Client: What is the target, and where is its site?

Consultant: It is a Knr4/Smi1-like domain-containing protein from Bacillota. The site spans helices and neighbouring loops.

Client: The target sequence is MEFKDGSIIYPLPDDTLLSEKEGKWRINLPETYKEFIKKYNGGTPIKDSFKCNSHVYAIDRFLCILKVTGERDDEYYDIGVVRTQLDERIVFDENLVGTELLPIAVLFAGDFVCLDYRNNVEEPVVCVWNHEESSDLNPITYIVSNSFEEFLNMLTE

The starting 64-residue, two-helix minibinder is NERIRRLVEYFLDLLEDFFKGTQYQYKKSIDNRRAFRDFRRDFERDFQRLRRTFLRRLRRILAQ

This is the structural model for those sequences.
């Protein structure tokens, strides 16, 4: 899988950091996603397009996982930081302490690709979260694929 | 109460990420009056939103 030069955000996460985030977010990340993010943290893919809900979307970049804040603006693409900005617009059940929708990529025009744990906490599906239609405690999503691996395989130029 | 402890830990983790995301913006904005005003407005809005969310969830647990 090819990425635009210089788009990958360093340092790359290791298994220790990923385990820490799983604990904080109260989820299990798919193994295919963990293998992906350890190689391509925050990257902008060359094959950036996919079809969902009768629309063609383009990935601006995959979000990154960083251990610490630094002196650079790449931290705005940190998943933890993005979650604080989307706030309750990615929450369906306000009584759940954990993660229902985990944003993993930002799309051109401001929507996000998310891992969606609402129906299976062990095996999330992939969806588009629509920023214009979503509101607090009412996320509006459109399913893309049944797994992260399938999502990667459907990307085209 | 275990439910309360988990909620508090979750929101402390969320606040850590919130402050992480504002640190660089603060540094970038400090030398420009318009940028700093916008930063302060956005920070206050977003922080109060997180605070209100925490308090609402806490009240729901306490009412059960």
């Amino acid at each position: 899988m090819e990425f635009k030069d210089g788009s990958i955000i360093y340092p790359l996460p290791d298994d220790t950091l990923l385990s820490e985030k799983e604990g904080k977010w109260r989820i299990n990340l798919p193994e295919t996603y963990k293998e992906f993010i350890k190689k391509y943290n925050g990257g902008t893919p060359i094959k950036d397009s996919f079809k969902c809900n009768s629309h063609v979307y383009a990935i601006d970049r995959f979000l990154c996982i960083l251990k610490v804040t630094g002196e650079r603006d790449d931290e705005y693409y940190d998943i933890g930081v993005v979650r604080t900005q989307l706030d309750e617009r990615i929450v369906f059940d306000e009584n759940l302490v954990g993660t229902e929708l985990l944003p993993i990529a930002v799309l051109f025009a401001g929507d996000f690709v998310c891992l969606d744990y609402r129906n299976n906490v062990e095996e999330p599906v992939v969806c588009v979260w629509n920023h214009e239609e979503s509101s607090d405690l009412n996320p509006i999503t459109y399913i893309v694929s049944n797994s992260f691996e399938e999502f990667l395989n459907m990307l085209t130029e | 109460n275990e439910r309360i402890r988990r909620l508090v830990e979750y929101f402390l983790d969320l606040l850590e990420d919130f402050f992480k995301g504002t640190q660089y913006q603060y540094k970038k904005s400090i030398d420009n009056r318009r940028a700093f005003r916008d930063f302060r407005r956005d920070f206050e809005r977003d922080f109060q939103r997180l605070r209100r969310t925490f308090l609402r969830r806490l009240r729901r647990i306490l009412a059960q």

Consultant: All structures and binding effects here are model predictions, not experimental findings. Substituted residues are the binder's, and the partners they touch are the target's.

Client: How do F18L, F19I and Q23L fare? F18 rests on target T84, F19 has no steady partner, and Q23 grazes T69.

Consultant: Predicted affinity is essentially unchanged, so the start remains the current lead. L18 still meets T84, which suggests that contact needs no aromatic ring.

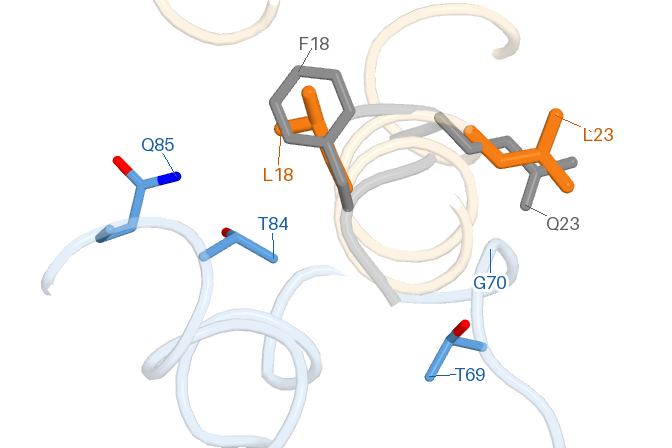
F18L and Q23L near T69, G70 and T84, with old side chains gray, new ones orange and target residues blue. In every panel, a dashed line is a polar contact in that particular model; only those that persist from model to model count as bonds in the text.

Client: And K20M, R49A and R57E? K20 sits near the like-charged target K21, R49 brushes D87, and R57 brushes E88, E94 and L96.

Consultant: The design ranks far lower, with no reliable placement. Losing two arginines and adding a glutamate may suit this acidic patch poorly.

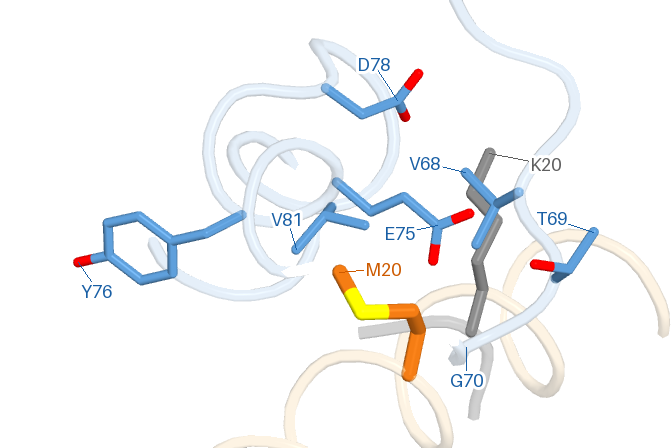
K20M near target V68, D78 and V81.

Client: What about L7Y, D13Y and K20Y? L7 grazes target V97, D13 lies against K24, and K20 is near K21.

Consultant: Predicted affinity decreases. The binding mode is uncertain, so crowding by the tyrosines is only a guess.

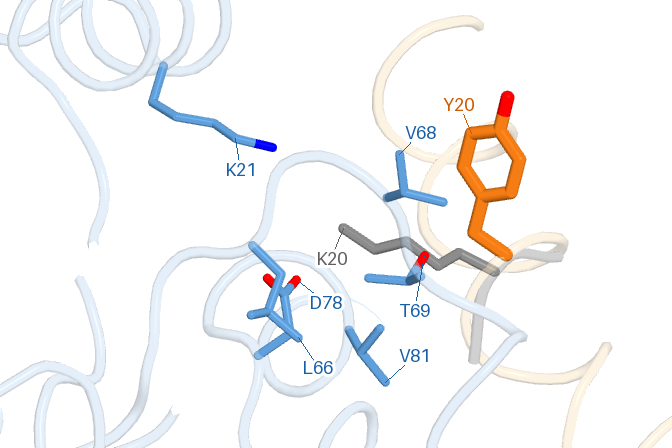
K20Y near target K21, V68 and D78.

Client: F18H, K27Q and D46T? F18 contacts target T84, K27 forms a salt bridge with E71, and D46 skims Q85.

Consultant: This ranks lower and finds no dependable pose. Glutamine cannot keep the salt bridge, and histidine is more polar than phenylalanine; either could matter.

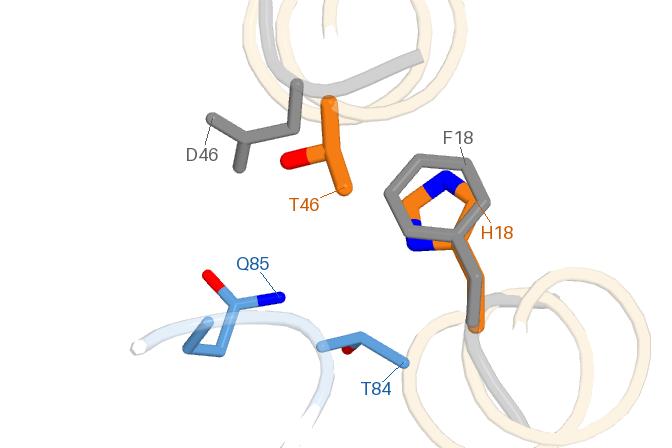
F18H and D46T near target T84 and Q85.

Client: Y10V, E16D and T53Y? Y10 covers target V97 and G98, E16 pairs with K24, and T53 touches E88.

Consultant: Predicted affinity decreases sharply. Three contacting residues change size at once, but without a trustworthy pose none can be singled out.

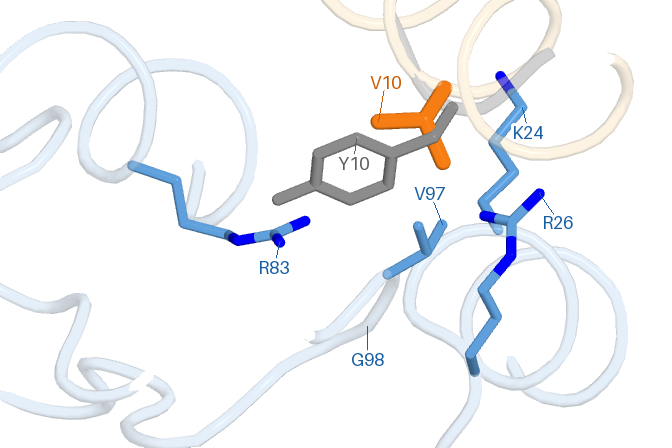
Y10V, laid onto the earlier pose, near target R83, V97 and G98.

Client: L7A, Y10W and F18M? The old residues meet target V97 lightly, V97 and G98, and T84, respectively.

Consultant: The design ranks much lower and cannot be placed with confidence. All three replacements are hydrophobic, so shape may be the problem.

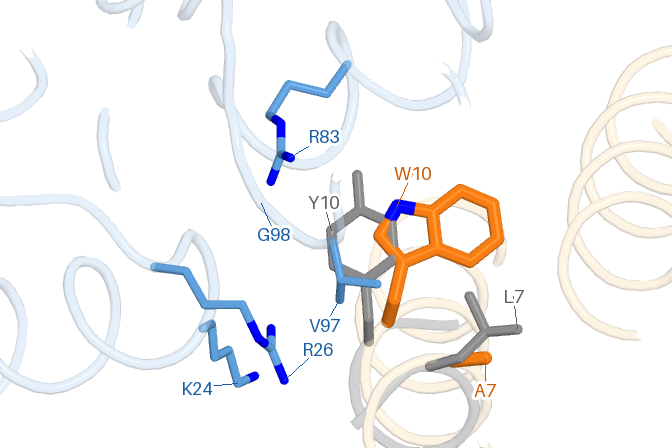
Y10W and L7A, laid onto the earlier pose, near target R26, V97 and G98.

Client: F18L, T22Y and S29A? Only F18 has a steady partner, target T84.

Consultant: Predicted affinity increases greatly, and this becomes the current lead. L18 keeps T84, while binder R3 and R6 gain hydrogen bonds to target N95. Y22 and A29 make no lasting contact, though alanine may steady the helix. F18L also appeared in a neutral design, so it cannot simply take the credit.

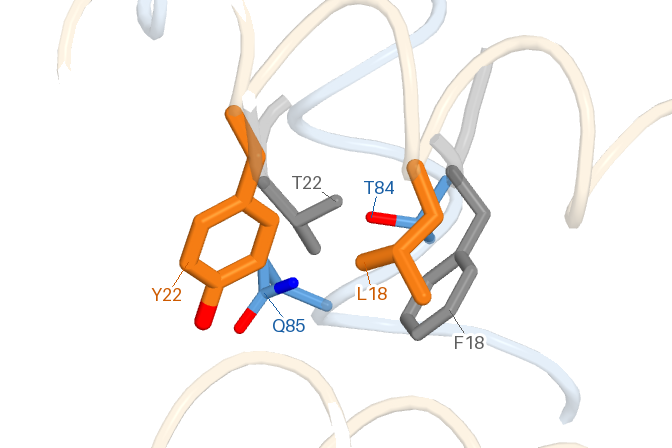
F18L and T22Y with target T84 and Q85.

Client: From that lead, K27E, D46A and R60K? K27 touches target G70 and pairs with E71; D46 grazes Q85, and R60 grazes E94.

Consultant: It ranks far lower. K60 gains a salt bridge to E94, but E27 loses the E71 pairing and A46 loses Q85. Charge reversal beside E71 is a plausible cause.

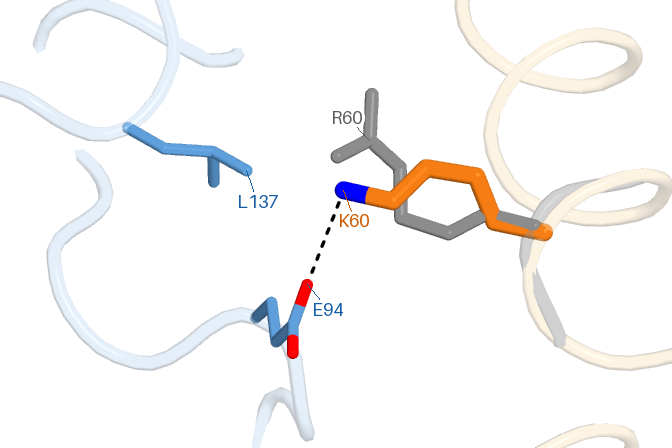
R60K near target E94 and L137.

Client: L15V, R40L and R56F? Only R56 engages the target, through a salt bridge to D136.

Consultant: Predicted affinity decreases. None of the replacements holds a contact, and phenylalanine cannot pair with aspartate, which probably contributes.

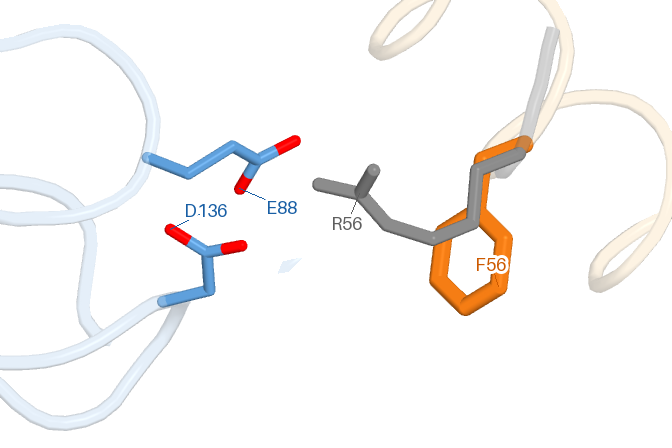
R56F near target E88 and D136.

Client: E16R, Y24I and R49K? E16 brushes target K24, Y24 lies along G70 to D73, and R49 hydrogen-bonds to the T84 backbone.

Consultant: The design ranks lower, and its pose shifts. K49 pairs with D87 and D136, but I24 trades E71 and D73 for E75 and Y76, and the binder's bonds to N95 disappear. New salt bridges apparently do not compensate.

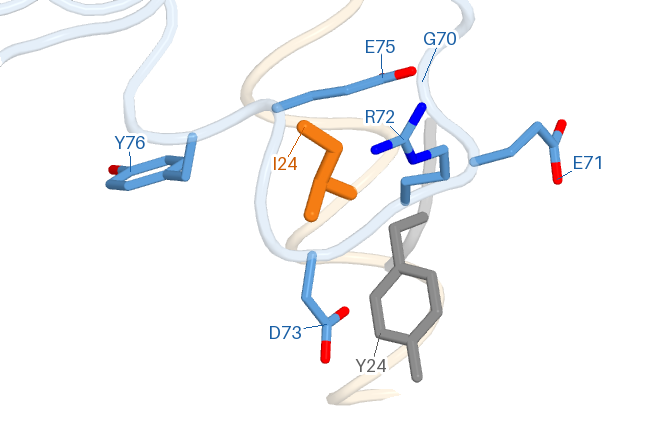
Y24I near target G70 to D73, E75 and Y76.

Client: E2P, Q23L and Q25P? Only Q23 reaches the target, skimming T69 and G70.

Consultant: Predicted affinity increases, and all three join the current lead. L23 settles against T69 and G70, and binder K20 reaches target V68. The prolines make no steady contact. They may shape the backbone to seat the leucine, which only grazed this loop in the earlier design with Q23L.

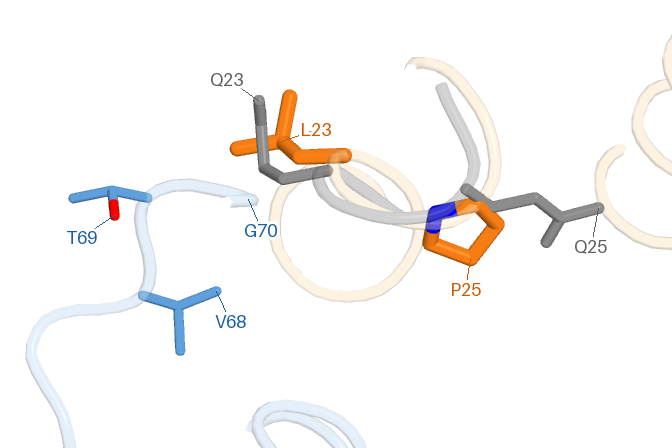
Q23L and Q25P near target V68, T69 and G70.

Client: R3Q, R6A and L14M? R3 hydrogen-bonds to target N95, R6 contacts R26 and L96, and L14 touches T84 and D87.

Consultant: It ranks about level, so the lead stays. Q3 and A6 lose most of those contacts, while M14 meets R83 and T84. Relief of repulsion between binder R6 and target R26 may offset the losses.

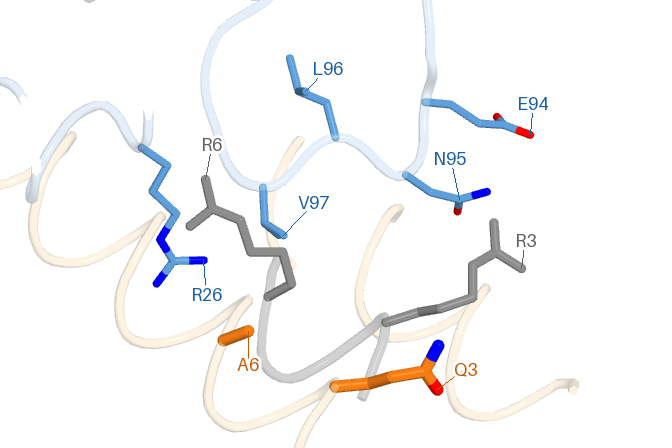
R6A and R3Q near target R26, N95 and L96.

Client: R3W, E9D and L23W? R3 bonds to target N95, E9 pairs with R26, and L23 sits against T69 and G70.

Consultant: A large decrease in predicted affinity follows. W3 has no steady partner, D9 only brushes R26, and W23 only brushes G70. Aspartate may be too short and tryptophan too bulky.

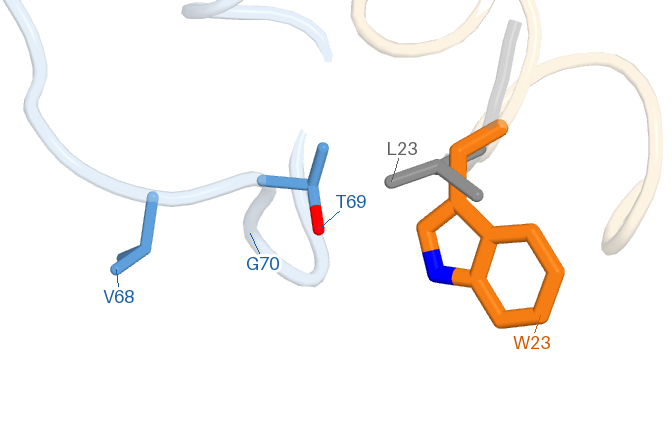
L23W near target V68, T69 and G70.

Client: D13N, Y24D and D46S? D13 touches target K24, Y24 spans G70 to D73, and D46 hydrogen-bonds to Q85.

Consultant: This ranks far lower. N13 keeps K24, but S46 loses its bond. D24 gives up the ring's broad contact and, despite a backbone bond to E75, puts negative charge near D73, a likely penalty.

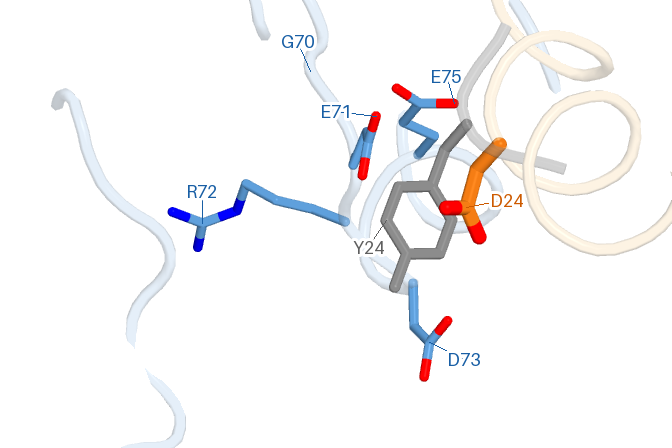
Y24D near target G70 to D73 and E75.

Client: R5E, Y10H and R40M? Y10 hydrogen-bonds to target D87 and touches L96; the arginines have no steady partners.

Consultant: The design ranks higher and becomes the current lead. H10 keeps both contacts. Elsewhere, binder L7 gains target L96, R57 bonds to the D87 backbone, and R60 reaches L137. The smaller ring may allow a closer fit, though E5 and M40 could act indirectly.

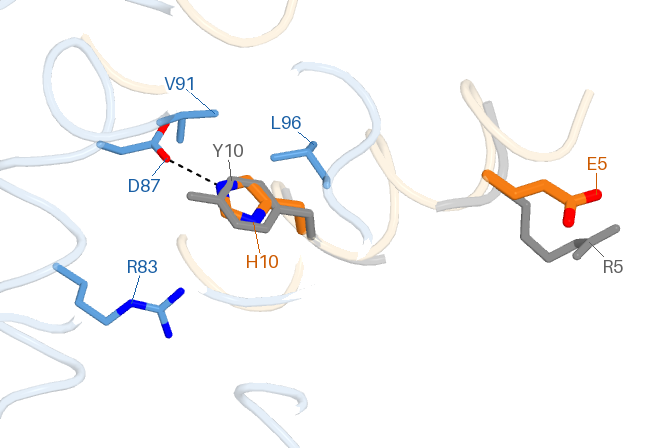
Y10H and R5E with target R83, D87, V91 and L96.

Client: D17E, L23I and R49H? D17 pairs with target K24 and touches G80, L23 meets T69 and G70, and R49 engages Q85 and E88.

Consultant: Predicted affinity decreases. E17 keeps its partners but nears the like-charged D78, I23 loses T69, and H49 loses Q85. Reach and branching seem to matter even among similar residues.

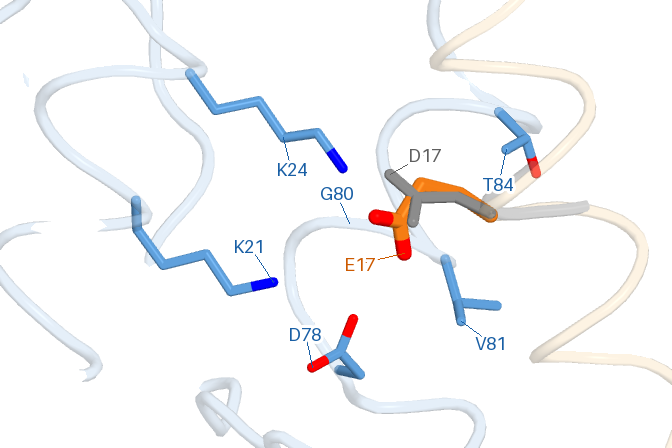
D17E near target K24, D78 and G80.

Client: L7M, D17P and R57H? L7 touches target L96, D17 meets K24 and G80, and R57 pairs with D87 and D136 while touching V91.

Consultant: It ranks far lower, with no credible pose. Proline may disrupt the helix, and histidine lacks arginine's reach and dependable charge.

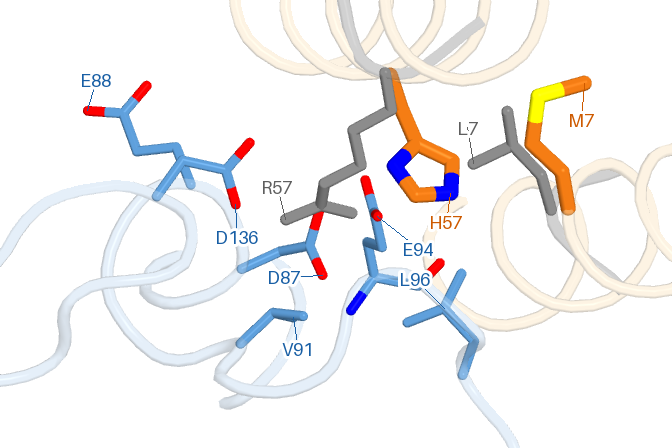
R57H and L7M, laid onto the earlier pose, near target D87, L96 and D136.

Client: E16L, K27H and R57K? E16 grazes target K24, K27 bonds to the G70 backbone, and R57 links D87, V91 and D136.

Consultant: Predicted affinity decreases steeply, and the pose moves. L16 and H27 hold no contacts, and K57 bonds to the L96 backbone instead. Charge alone may not replace arginine's ability to bridge several partners.

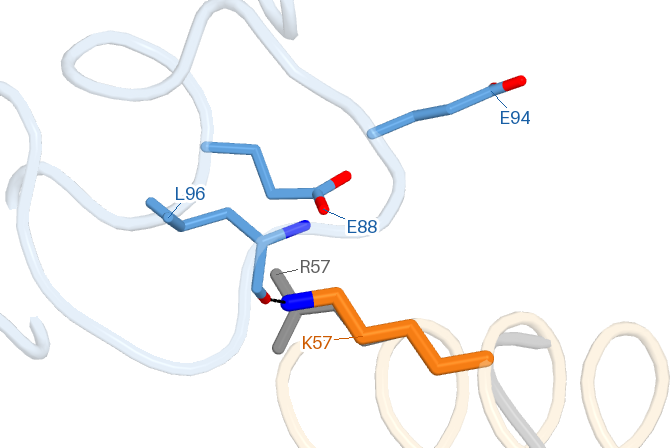
R57K, with the old binder laid onto the new pose, near target E88, E94 and L96.

Client: L14M, L18V and Y24F? L14 touches target R83, T84 and D87, L18 touches T84, and Y24 spans G70 to D73.

Consultant: The design ranks far lower. V18 and F24 keep their partners, but M14 retains only T84, and binder R3 and L7 lose their contacts. L14M appeared in a neutral design earlier, so these contacts do not fully explain the drop.

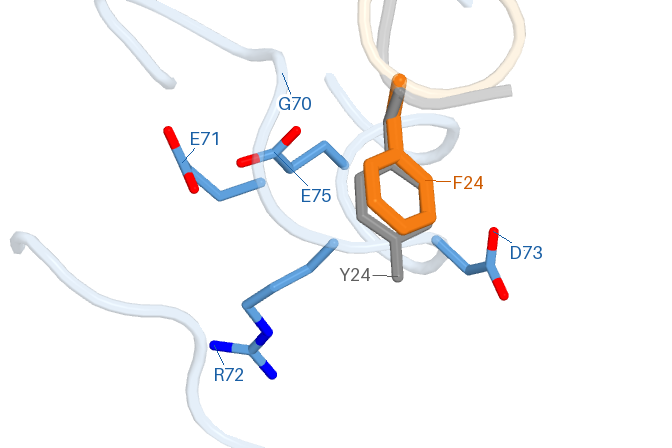
Y24F near target G70 to D73.

Client: Which design is best overall?

Consultant: The current lead, carrying E2P, R5E, Y10H, F18L, T22Y, Q23L, Q25P, S29A and R40M. It ranks far higher than the start, with a confidently predicted interface.

Its sequence is NPRIERLVEHFLDLLEDLFKGYLYPYKKAIDNRRAFRDFMRDFERDFQRLRRTFLRRLRRILAQ

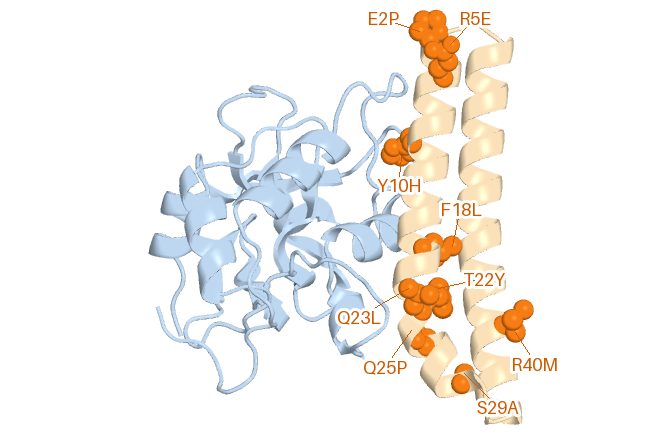
The final complex, with the target pale blue, the binder pale orange and side chains differing from the start as orange spheres.

Client: What does this target want from a binder?

Consultant: On the first helix, the predictions favor leucines at 7, 14 and 18 against target L96 and T84, histidine at 10 bonding to D87, and acidic E9 and D17 facing R26 and K24. Binder L23, Y24 and K27 cover the target loop from T69 to D73. On the second helix, they favor D46 and R49 bonding to target Q85, and arginines at 56, 57 and 60 facing D136, with R57 also holding D87.

They disfavor acids at binder positions 24, 27 and 57, tryptophan at 23, proline at 17, and replacing the arginines that face the acidic patch. Substitutions always came in groups, so each preference remains an inference.